# A nanobody against a bacterial DUF3850 protein

The starting design is a nanobody that lays its CDR3 along an exposed strand of the target, a bacterial DUF3850 domain-containing protein. All structures and binding changes here are computed, not measured in the lab.

Target: MKTHDLKIASQHFAPVYVGVKTAELRKNDRDYQVGDLLKLREFSDGEYTGHFVIREVTHVTDVGFVAEGYVLLSMIPMNLLEAA

Starting nanobody: QVQLVESGGGSVQAGGSLRLSCAASGRIFSLLAMAWFRQAPGKERENVAVINDDGGDTYYAESVKGRFTISRDNAKNTVYLQMNSLKPEDTAVYYCAAALIYPPDFTRPSIYDYWGQGTQVTVSS

Folding the sequences together gives this model.
Amino acid sequence: MKTHDLKIASQHFAPVYVGVKTAELRKNDRDYQVGDLLKLREFSDGEYTGHFVIREVTHVTDVGFVAEGYVLLSMIPMNLLEAA
Amino acid sequence: QVQLVESGGGSVQAGGSLRLSCAASGRIFSLLAMAWFRQAPGKERENVAVINDDGGDTYYAESVKGRFTISRDNAKNTVYLQMNSLKPEDTAVYYCAAALIYPPDFTRPSIYDYWGQGTQVTVSS
Repeated sequence: MKTHDLKIASQHFAPVYVGVKTAELRKNDRDYQVGDLLKLREFSDGEYTGHFVIREVTHVTDVGFVAEGYVLLSMIPMNLLEAA
Repeated sequence: QVQLVESGGGSVQAGGSLRLSCAASGRIFSLLAMAWFRQAPGKERENVAVINDDGGDTYYAESVKGRFTISRDNAKNTVYLQMNSLKPEDTAVYYCAAALIYPPDFTRPSIYDYWGQGTQVTVSS
């Protein structure tokens, strides 16, 4: 399990943390795997705001047929199993 | 699963100090935003302080600014609330909370996925 620190623009940050944006389109320069964590750090006006959201990769779709070297990362809130 | 356990609460005279601790279980503590909330009898639960994942960003409610300090030790999976110059209006149950997000509205209780059981702080005049 790896945690990938990634920039995300403010216009996309809010849809992710409210739960309506559930995928990320990324160049696969990080060898993303199912079960990896995405730590999406808000980046605005040339700097990090300090805000972030964590998601778990549930599926990696190769989209090279439309965008060479890119993947579509399906993601959900981190699945933390509760102790009974 | 993240479990949070508060400690350090108690009774103190006005003007005194207390240090609250919140021990977190699990290996993801360093990924989380952490907060302290409090609830006095008959009142809504309110945010007291917030700290982002690495401690680089903090927030304090106006009622505690300059008197309370939030800090974290990611090696010990612990967040602290140093409370100085305590007043009777600080009397409340104090809750530790954790979130997998740190958005602009980080003072809302609904942001936080994990909560401790609370520790009582009583400040007598």

Residues are numbered sequentially along each chain, without an antibody numbering scheme. In CDR3, L100 and Y102 make backbone hydrogen bonds with the target's I54 and F52, and I101 rests against V53 between them. P103 and P104 reach the target's helix at Y17. From CDR1, L31 meets the target's I54 and A33 its F52, while D53 of CDR2 forms salt bridges with the target's K39 and R41.

## The CDR1 and CDR2 flank

With D53F, the predicted affinity of the binder for the target falls sharply. The aspartate pairs with the target's K39 and R41 and lies against F52, whereas the phenylalanine candidate cannot be placed reliably. A ring might suit F52, but it offers no countercharge to the basic residues, which probably explains the loss.

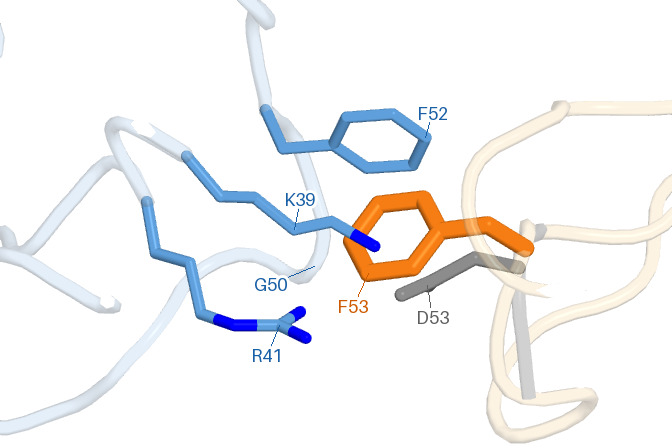
D53F overlaid on the earlier pose near target K39, R41 and F52, with the old side chain gray, the new one orange and target residues blue. In every panel, a dashed line is a polar contact in that particular model; the text follows the consensus of the predictions, so the two can differ.

Following L31R, the binder is predicted to bind more weakly. Leucine gives the target's I54 a nonpolar partner, and with arginine the pose becomes uncertain. A positive charge may be unwelcome between that hydrophobic residue and the target's K39. The starting sequence remains the working design.

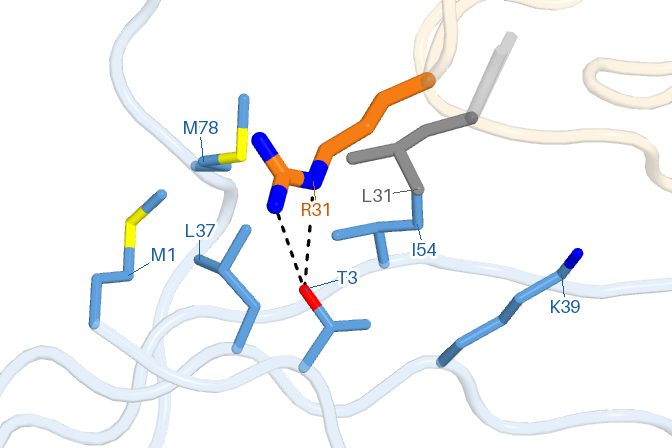
L31R with target L37, K39 and I54.

## The CDR3 tip and CDR1

When P104Y and Y114F are introduced, the modelled complex is tighter, and this candidate becomes the working design. P104 touches the target's Y17 and H51. Tyrosine keeps H51, leaves Y17, reaches F13 and E42, and hydrogen-bonds to E42. Residue 114 lies against the target's L80 either way.

New hydrogen bonds also link the binder's N52 to the target's G50 backbone, and the backbones of Y102 and P103 to the target's H51. The contacts point toward position 104, but the mutations come together, so neither can take the credit.

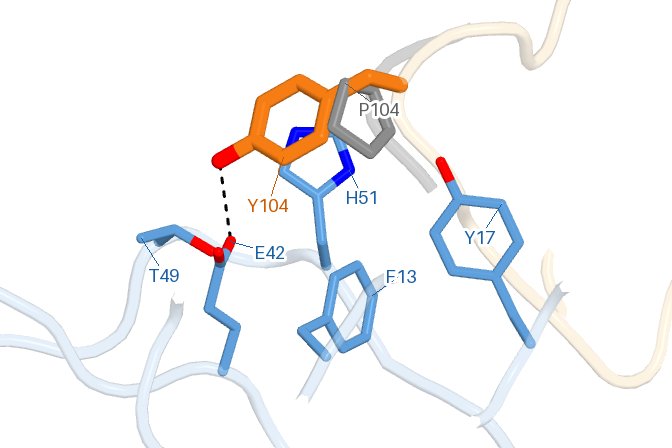
P104Y with target F13, Y17, E42 and H51.

With P103V and F106L, predicted affinity drops steeply, and no dependable pose emerges. In the working design, P103 meets the target's Y17 and hydrogen-bonds to H51 through its backbone, while F106 also leans on H51. A changed turn or the loss of the aromatic ring could be responsible.

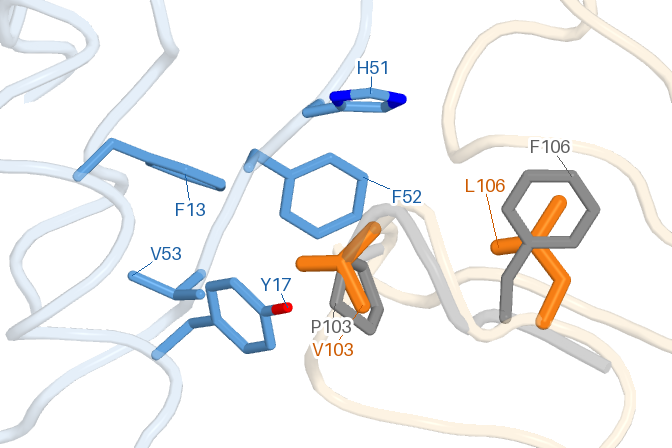
P103V and F106L with target F13, Y17 and H51.

Following S30Q in CDR1, computed binding is weaker. Serine and glutamine both just graze the target's K39, so the longer side chain finds no new partner. The contacts do not explain the decline.

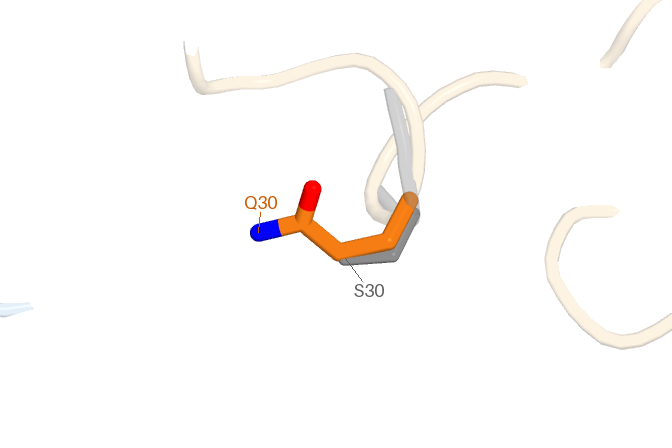
S30Q, with no target residue close enough to be drawn.

When P103R and F106Y are introduced, the predicted complex is much weaker and its geometry unresolved. The same contacts with the target's Y17 and H51 are at stake. This time 106 stays aromatic, which casts suspicion on the long, charged arginine, although the added hydroxyl is not cleared.

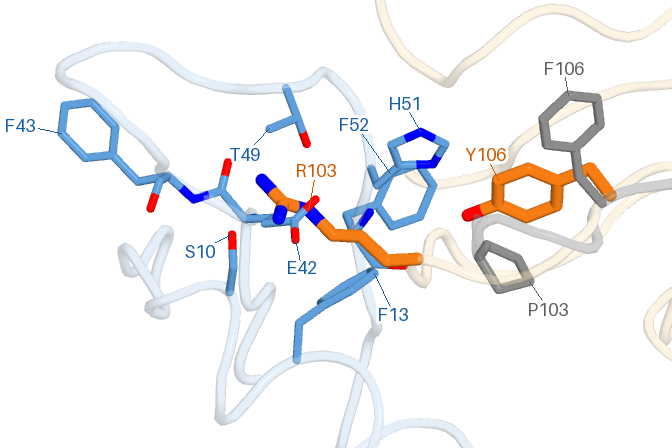
P103R and F106Y overlaid on the earlier pose near target F13, E42 and H51.

With L31F and Y104F, expected affinity falls a long way, and the binder has no trustworthy placement. In the working design, L31 touches the target's I54 and makes a backbone hydrogen bond to K39. Phenylalanine adds bulk there, while at 104 it removes the hydroxyl available to the target's E42. Either could hurt.

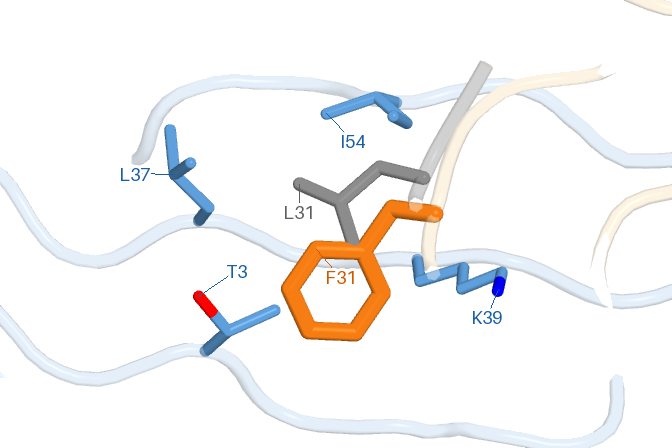
L31F with target T3, L37, K39 and I54.

## The target's I54 and its surroundings

Following L100Y, the binder is predicted to bind more strongly, and the mutation joins the working design. Like leucine, tyrosine keeps the backbone pairing with the target's I54 and lies against I54 and M78. The binder's L31 loses its own contact with I54. With no new partners to explain the gain, my inference is that the broad ring covers this hydrophobic patch better.

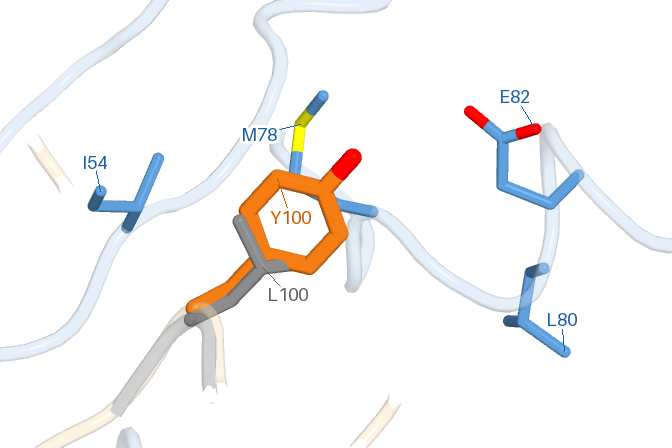
L100Y with target I54, M78 and L80.

When L31F and P103F are introduced, the modelled complex is far weaker. Residue 31 trades its backbone hydrogen bond to the target's K39 for contact with T3. F103 spreads over the target's F13, Y17 and H51 but lacks proline's hydrogen bond to H51.

The binder's I101 and D105 gain contacts with Y17, yet Y102 loses its hydrogen bond to H51, and Y104 loses F13 and its bond to E42. The new ring at 103 seems to displace its neighbor, though F31 may share the blame.

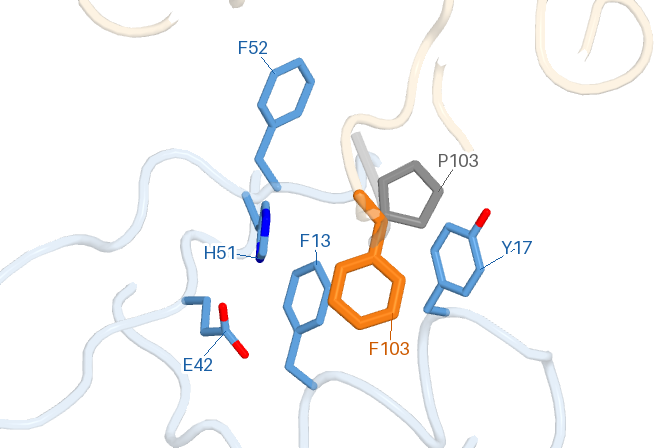
P103F with target F13, Y17, E42 and H51.

With L31K and L32G, predicted affinity falls heavily, leaving the pose in doubt. Before the change, L31 hydrogen-bonds through its backbone to the target's K39, and L32 only brushes F52. Lysine brings like charges together, as arginine does, and glycine may loosen CDR1, but the two effects cannot be separated.

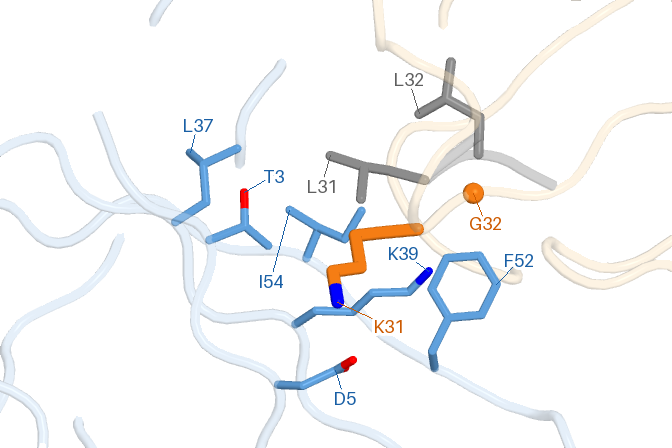
L31K and L32G overlaid on the earlier pose near target K39, F52 and I54.

## CDR3 between the target's strand and helix

Following Y104F alone, computed binding is much weaker. Tyrosine sits against the target's F13, E42 and H51, with a hydrogen bond to E42, whereas phenylalanine only skims Y17 and H51. New contacts from the binder's I101 and R108 to Y17, and from F114 to E82, do not compensate. In this version of the loop, the hydroxyl appears to hold the ring in place.

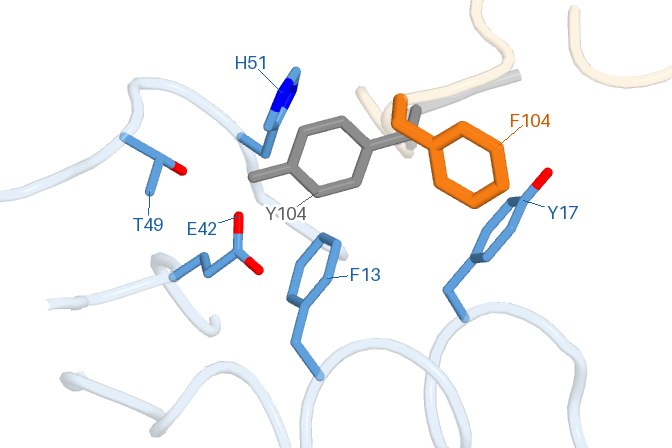
Y104F with target F13, Y17, E42 and H51.

When Y102V and P103L are introduced, the predicted complex is far weaker, with no settled binding mode. Y102 normally runs along the target's G50, H51 and F52, making backbone hydrogen bonds to the latter two. Valine cannot cover as much surface, and leucine replaces the proline facing the target's Y17, so both are plausible causes.

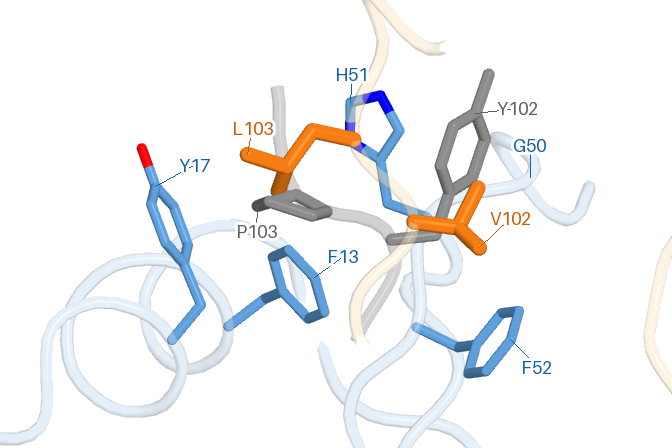
Y102V and P103L with target Y17, G50, H51 and F52.

With I101F, expected affinity plunges. Isoleucine rests on the target's V53, but the phenylalanine candidate yields no credible pose. Since 101 lies between the two residues that pair with the target's strand, a bulky ring may keep the backbones from meeting.

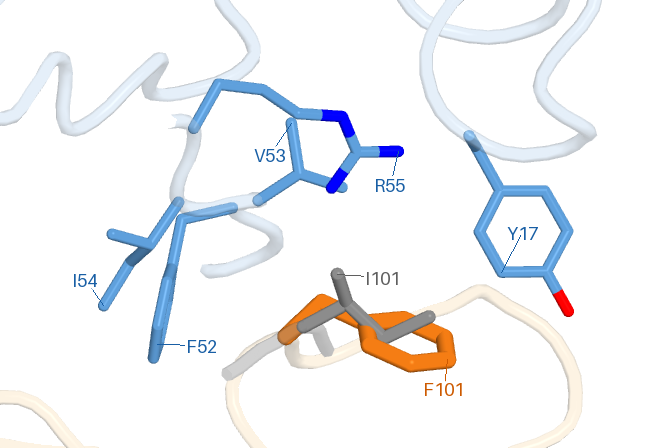
I101F with target Y17, V53 and I54.

Following the reversions Y100L and Y104P, the binder is predicted to bind much more weakly. L100 keeps the backbone pairing with the target's I54, but its side chain contacts shift from I54 and M78 to M78 and L80. P104 returns to the target's Y17 and H51, giving up F13 and E42.

The hydrogen bonds from the binder's N52 to G50 and from Y102 to H51 disappear, as does F106's contact with H51. Peripheral gains by the binder's Q1, I28 and D113 do not make up for this. The result supports the two tyrosines as a pair without ranking them.

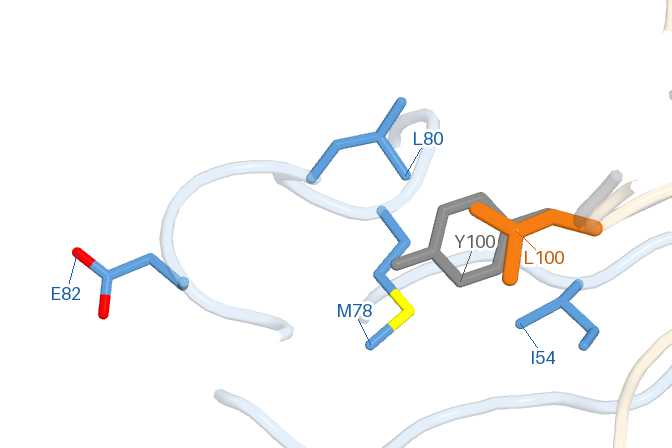
Y100L with target I54, M78 and L80.

When I101V is introduced, the modelled complex is weaker. Valine keeps the contact with the target's V53 and adds Y17, and the binder's D105 also gains a hydrogen bond to Y17. The contacts alone do not explain the loss. Given the phenylalanine result, isoleucine may simply be the size that fills this space.

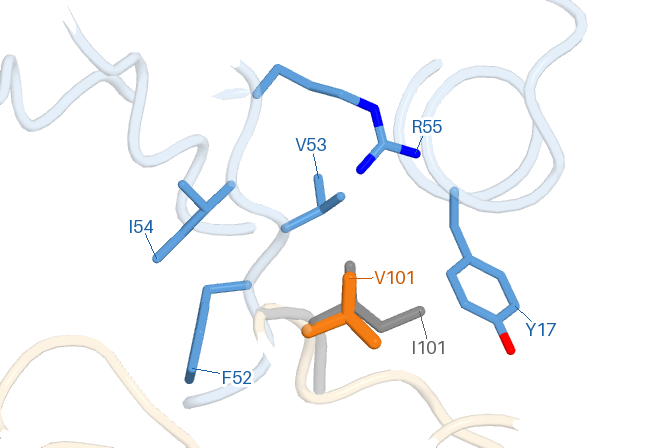
I101V with target Y17, V53 and I54.

With Y102A, predicted affinity falls drastically, and the binder cannot be positioned with confidence. Alanine could in principle make the same backbone hydrogen bonds to the target's H51 and F52. That suggests the tyrosine side chain, lying along G50 to F52, is needed to support the pairing.

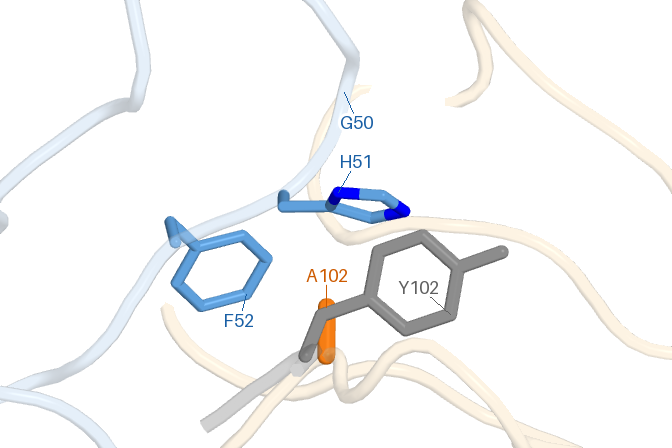
Y102A with target G50, H51 and F52.

Following P103G and Y104F, computed binding is stronger, and both mutations enter the working design. Where proline hydrogen-bonds to the target's H51, glycine's backbone bonds to Y17. F104 leaves the target's F13, E42 and H51 to lie against Y17, which the binder's I101 and D105 now engage too. L31 regains the target's I54 but loses its bond to K39, while Y102's bond to H51 and F106's contact with it also go.

Y104F alone is strongly unfavorable in the same background, so glycine makes the difference when 104 is phenylalanine. Its flexibility probably lets the loop settle around Y17. Glycine with Y104 is untested.

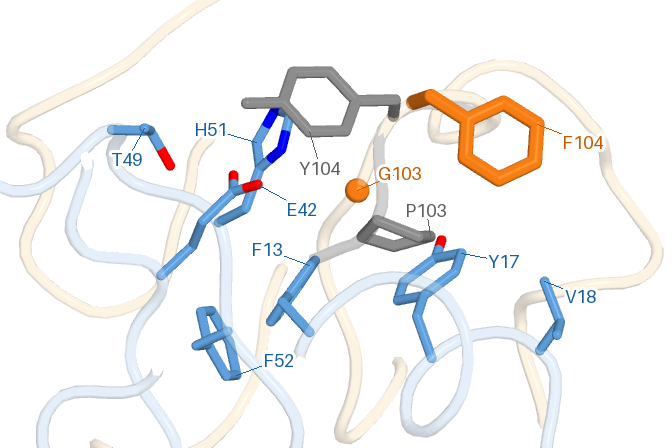
P103G and Y104F with target F13, Y17, E42 and H51.

## What this target wants

That candidate is the best overall, with a confidently modelled interface and far stronger predicted binding than the start. It carries L100Y, P103G, P104F and Y114F.

Final nanobody: QVQLVESGGGSVQAGGSLRLSCAASGRIFSLLAMAWFRQAPGKERENVAVINDDGGDTYYAESVKGRFTISRDNAKNTVYLQMNSLKPEDTAVYYCAAAYIYGFDFTRPSIYDFWGQGTQVTVSS

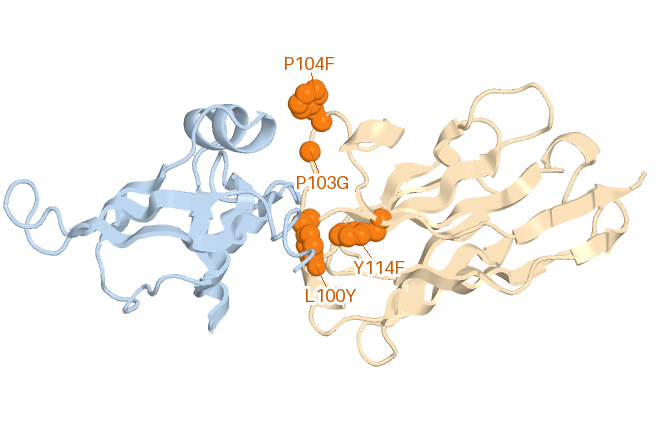
The whole final complex, with the target pale blue, the binder pale orange and side chains that differ from the start as orange spheres.

The predictions favor a CDR3 that pairs with the target's F52 to I54 strand. They prefer tyrosine at 100 over the target's I54 and M78, isoleucine at 101 against V53, and tyrosine at 102 along G50 to F52. Binder positions 103 and 104 are best chosen together: proline with tyrosine reaches the target's E42, while the higher-ranked glycine with phenylalanine gathers around Y17, alongside a hydrogen bond from D105. On the flank, the predictions favor the binder's acidic D53 opposite the target's K39, and nonpolar L31 beside I54.

They argue against losing the charge at 53, adding positive charge at 31, lengthening S30 to glutamine, resizing 101, shrinking 102, or placing F104 after proline. Larger residues at 103 and phenylalanine at 31 also fare poorly, though they are only ever tested alongside other mutations.